# A nanobody against the strands of an EssD-like domain

A phenylalanine, flanked by a glutamate and a second phenylalanine, marks one strand of the target, a type VII secretion system EssD-like domain-containing protein from Bacillales. All structures and outcomes here came from computational prediction, and none was tested experimentally.

Target: MPKTSVQQQYIDAMDEMGGGGSRIEGPGEVPEKTFADNPFDDTGKLIPNAKYKAGEHQYNYETDQLGRIEKFSTDELKLTARDERLPHDANTPGKVTGDHAGHLAGDRFGGSPEIDNLVSQSSNVNLSKYKKIENQWAAAIKEGKQVKVNVEVKYEGDDLRPSKFIIDYEIDGEFFSKDLLN

Starting nanobody: QVQLVESGGGSVQAGGSLRLSCAASGKILDASIVGWFRQAPGKEREGVAALRVTGGSTYYADSVKGRFTVSLDNAKNTVYLQMNSLKPEDTALYYCAAADIARGRTLSPQSYDYWGQGTQVTVSA

Numbering is sequential along each chain, so residues numbered above 125 always belong to the target. Mutations were all in the binder, each made on the baseline, the best design so far.

In the starting model, CDR3 paired backbone to backbone with target F175, S177 and D179. CDR2 reached D168 and the same strand, while CDR1 touched D179.

## Along the F175 strand

The first mutant was Y59->R + G104->T. Y59 had hydrogen-bonded to D168 and lain against F175, while G104 paired with the S177 backbone. The variant was predicted to bind far less avidly than the baseline. No reliable pose emerged, so neither mutation could be singled out.

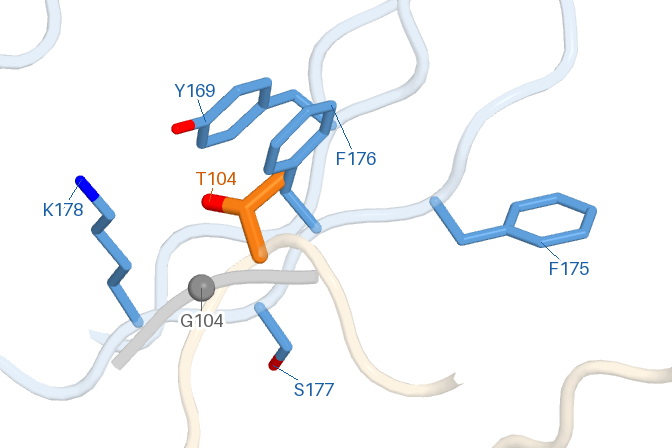
G104->T on the earlier pose near target F175, F176 and S177, with the old side chain gray, the new one orange and target residues blue. Each close-up shows one of several predicted models, with close polar atoms joined by dashes; a bond that most other predictions lack is treated as absent in the text.

S32->Q replaced a CDR1 serine that hydrogen-bonded to D179. Once it was introduced, the predicted interaction stayed about the same, and serine was retained. The longer glutamine rested against D179 and bonded to K164, apparently an even trade.

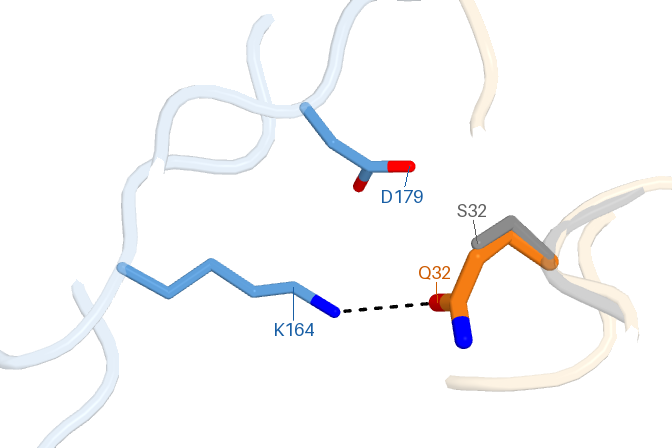
S32->Q with target K164 and D179.

T106->V altered a residue that paired with the F175 backbone and nestled against F175, F176 and S177. The binder bearing it outperformed the baseline in the prediction and replaced it. Valine kept those contacts, and in a shifted pose binder R52 gained packing against I166. Swapping a hydroxyl for a methyl probably suited the aromatic surroundings.

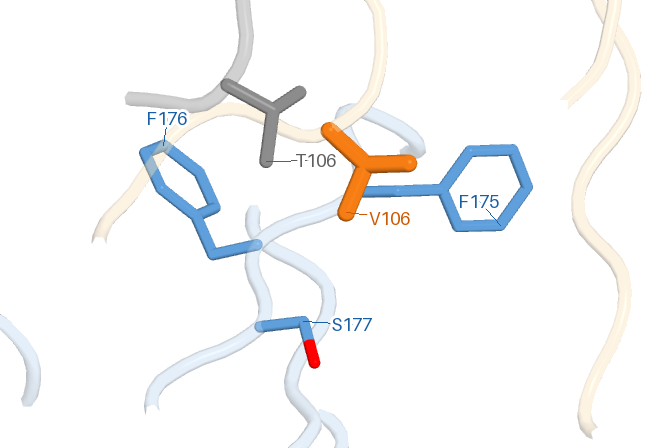
T106->V with target F175, F176 and S177.

A102->V + V106->T restored that threonine and enlarged A102, which sat against S177 and K178 and hydrogen-bonded to D179 through its backbone. Predicted binding versus the baseline was far weaker. The model found no dependable pose. Since the starting design had accommodated T106, the branched V102 probably disturbed the pairing.

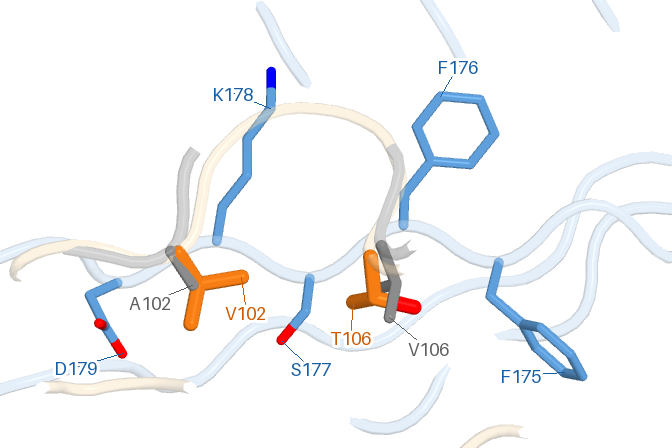
A102->V + V106->T on the earlier pose, along target F175 to D179.

## CDR2 and the charged surface

R52->N + R105->N replaced two arginines. R52 had formed salt bridges with D168 and D179, bonded to S177 and touched I166, while R105 lay against F176 and formed a salt bridge with E174. Against the baseline, the pair was predicted to leave a far poorer binder. In a different pose, N52 only grazed D179 and N105 bonded to target T4. Short, neutral amides presumably could not replace the charge pairs.

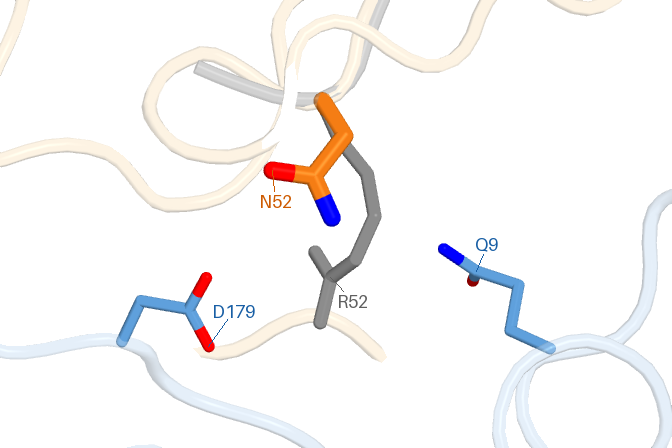
R52->N with target Q9 and D179.

Next came I33->L + T54->E, where I33 had brushed S177 and T54 had skimmed K154 and I166. The pair improved predicted binding and was carried forward. The pose shifted, and E54 lay against K154 and I166, forming salt bridges with K154 and K164. L33 made no lasting contact, so charge complementarity at 54 was the likelier cause, although it was not isolated.

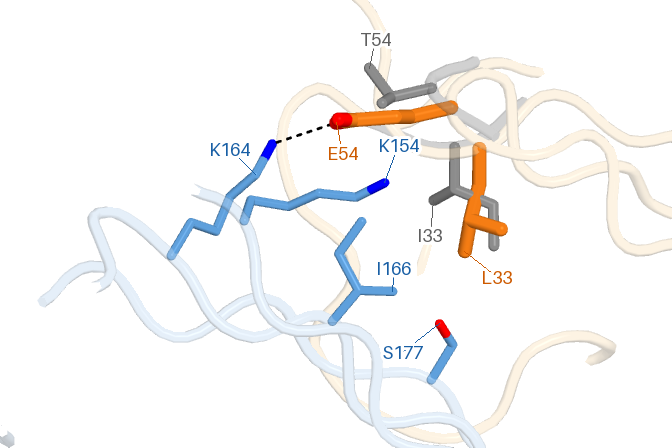
I33->L + T54->E with target K154, K164, I166 and S177.

R52->P + Y59->S changed both residues that bonded to D168. The variant was expected to bind far less avidly than the baseline. The binder docked differently, with neither new residue holding the target. Both side chains were probably too short, and proline may also have strained the loop.

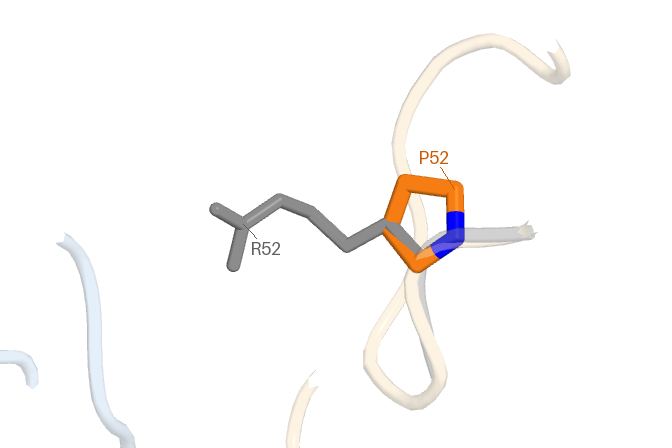
R52->P, with no target residue close enough to be drawn.

R52->Y + Y59->K exchanged the kinds of side chain at those same D168 partners. Once the pair was introduced, the predicted interaction weakened greatly. No trustworthy pose remained, which suggested that positive charge and an aromatic ring could not simply trade places.

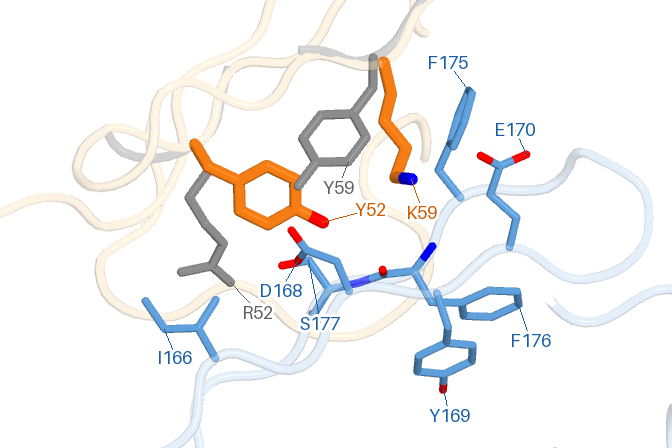
R52->Y + Y59->K on the earlier pose, near target I166, D168, F175 and S177.

## The CDR3 backbone and its side chains

A102->F + R103->I changed the alanine beside S177, K178 and D179, and an arginine whose backbone paired with S177. The binder bearing them fell far below the baseline in the prediction. F102 kept the D179 bonds but left K178, which I103 now touched without pairing to S177. Binder E54 also lost I166. The bulky, branched combination may have distorted the loop.

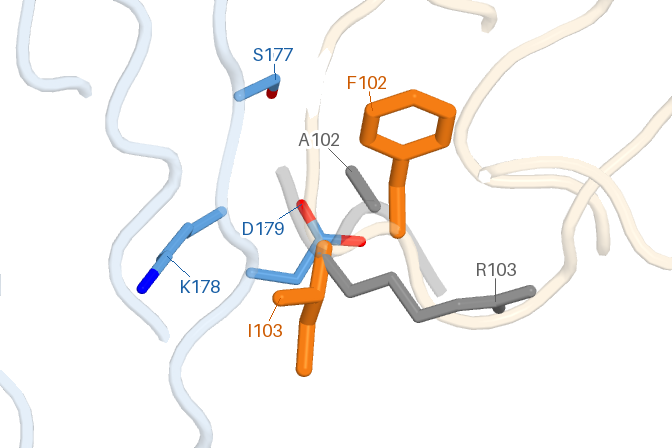
A102->F + R103->I with target S177, K178 and D179.

A102->V + R105->K altered that alanine and the arginine lying on E174 and F176. Relative to the baseline, computed binding was much weaker. K105 preserved arginine's contacts, but V102 lost its backbone bonds to D179. As the pose shifted, binder S32 lost its bond to D179 and R103 its bond to S177. Branching at 102 again seemed the likelier problem.

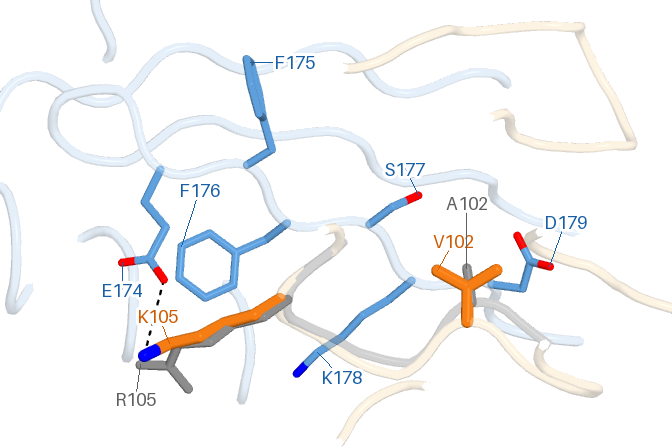
A102->V + R105->K along target E174 to D179.

R103->L + V106->G changed two backbone partners of the strand, with V106 also covering F175, F176 and S177. Against the baseline, the prediction was for a much poorer binder. Both backbone pairings survived, but glycine offered no packing, and in the shifted pose binder L107 slipped off F175 and R105 stopped packing against E174. New contacts from binder L33, A50 and I101 apparently could not compensate.

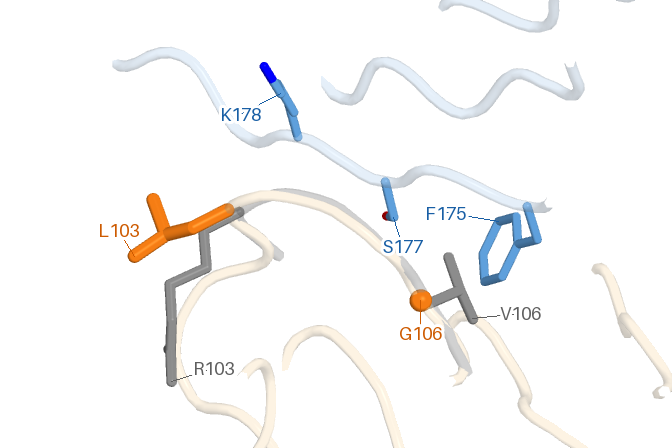
R103->L + V106->G with target F175, S177 and K178.

Next came V106->N + L107->Y, at two residues resting on F175. The pair sharply worsened predicted binding. Both still touched F175, and N106 added hydrogen bonds to S177, while binder R52 traded its S177 bond for one to the K178 backbone as the pose shifted. Burying polar groups beside the phenylalanines may have cost more than the new bonds returned.

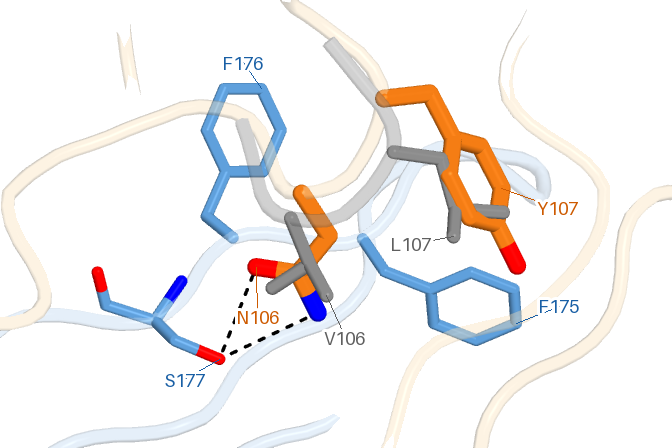
V106->N + L107->Y with target F175, F176 and S177.

## Around I166, D168 and S177

G55->L + A99->V changed two residues without stable target contacts. The variant was predicted to bind more avidly and became the baseline. L55 settled against E152 and I166, whereas V99 still made no steady contact. Added nonpolar packing at 55 was the plausible cause, though an indirect effect of V99 remained possible.

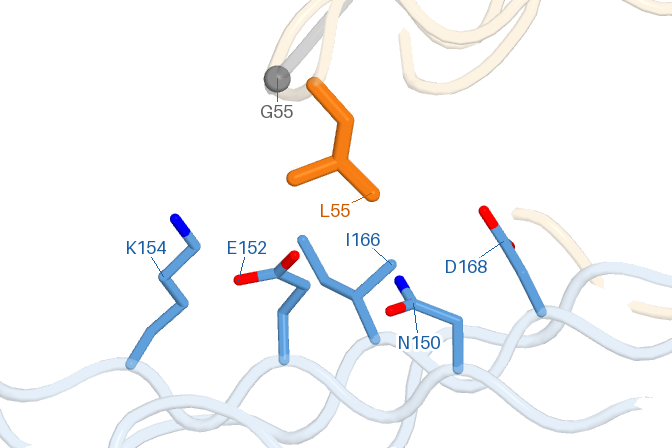
G55->L with target E152, K154, I166 and D168.

Y59->R + G104->E replaced the tyrosine on D168 and F175 and the glycine paired with S177. Once they were introduced, the modelled interaction weakened. E104 kept its backbone bond and R59 still touched F175, but R59 did not bond to D168 despite its charge. The pose shifted, and binder R52 lost its S177 bond. These lost bonds may have contributed.

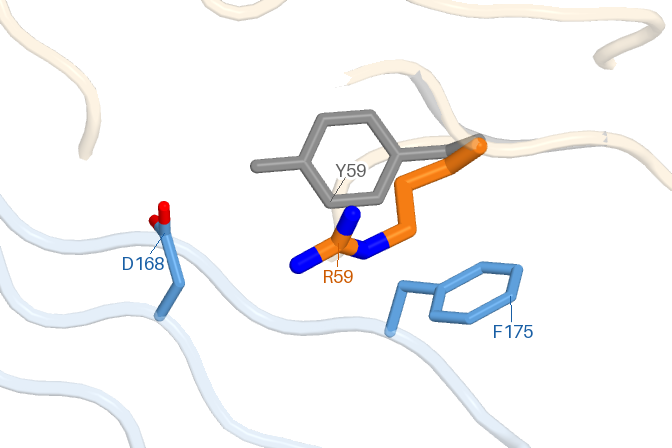
Y59->R with target D168 and F175.

G104->E was then made alone at that S177 partner. The binder bearing it underperformed the baseline in the prediction, so glutamate alone sufficed for a decline. The backbone bond persisted, leaving no explanation in the contacts. Given the earlier threonine mutant too, this position may need glycine's small size or flexibility.

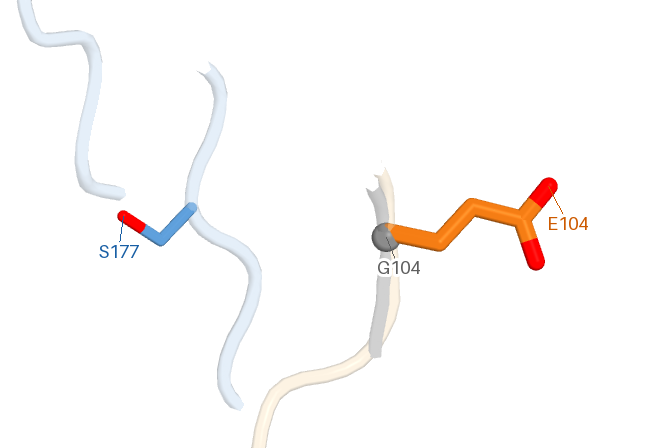
G104->E with target S177.

S57->T + D100->P changed residues that only grazed D168 and D179, respectively. Predicted binding versus the baseline was about equivalent, and the pair was not kept. The new residues were just as marginal, which probably explained the tolerance.

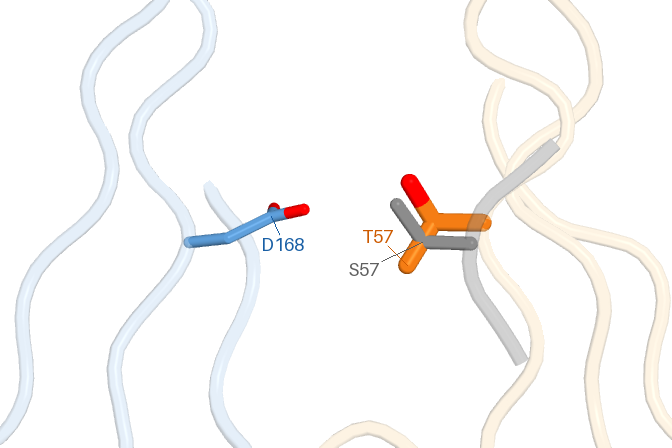
S57->T with target D168.

## What the target asks of a binder

The best design carried I33->L + T54->E + G55->L + A99->V + T106->V. It had a confidently modelled interface and was predicted to bind far better than the starting nanobody.

Final nanobody: QVQLVESGGGSVQAGGSLRLSCAASGKILDASLVGWFRQAPGKEREGVAALRVELGSTYYADSVKGRFTVSLDNAKNTVYLQMNSLKPEDTALYYCAAVDIARGRVLSPQSYDYWGQGTQVTVSA

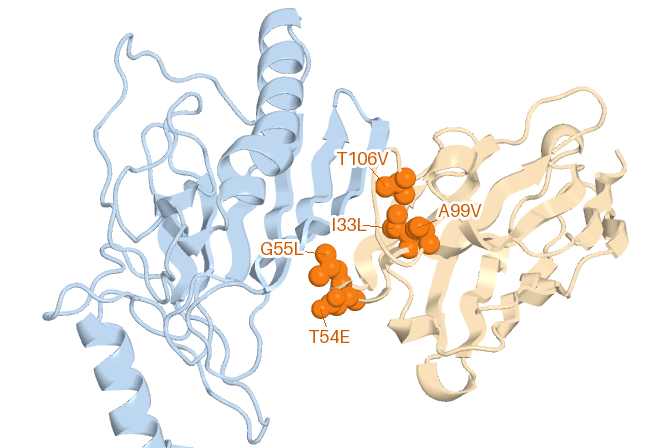
The final complex, with the target pale blue, the binder pale orange and side chains that differ from the start as orange spheres.

The predictions favored a CDR3 whose backbone paired with target F175, S177 and D179, with small residues at binder positions 102 and 104. They favored nonpolar valine at 106 and leucine at 107 against F175, and a long positive side chain at 105 for E174.

In CDR2, the preferred designs kept R52 between target D168 and D179, and Y59 on D168 and F175. They added an acid at 54 for K154 and K164, and leucine at 55 against I166. Binder positions 32, 57 and 100 tolerated the substitutions tried.

The predictions argued against enlarging 102 or 104, making 106 polar or removing its side chain, and replacing R52 or Y59. Most of those warnings came from paired mutations, so they were firmer for the combinations than for any single residue.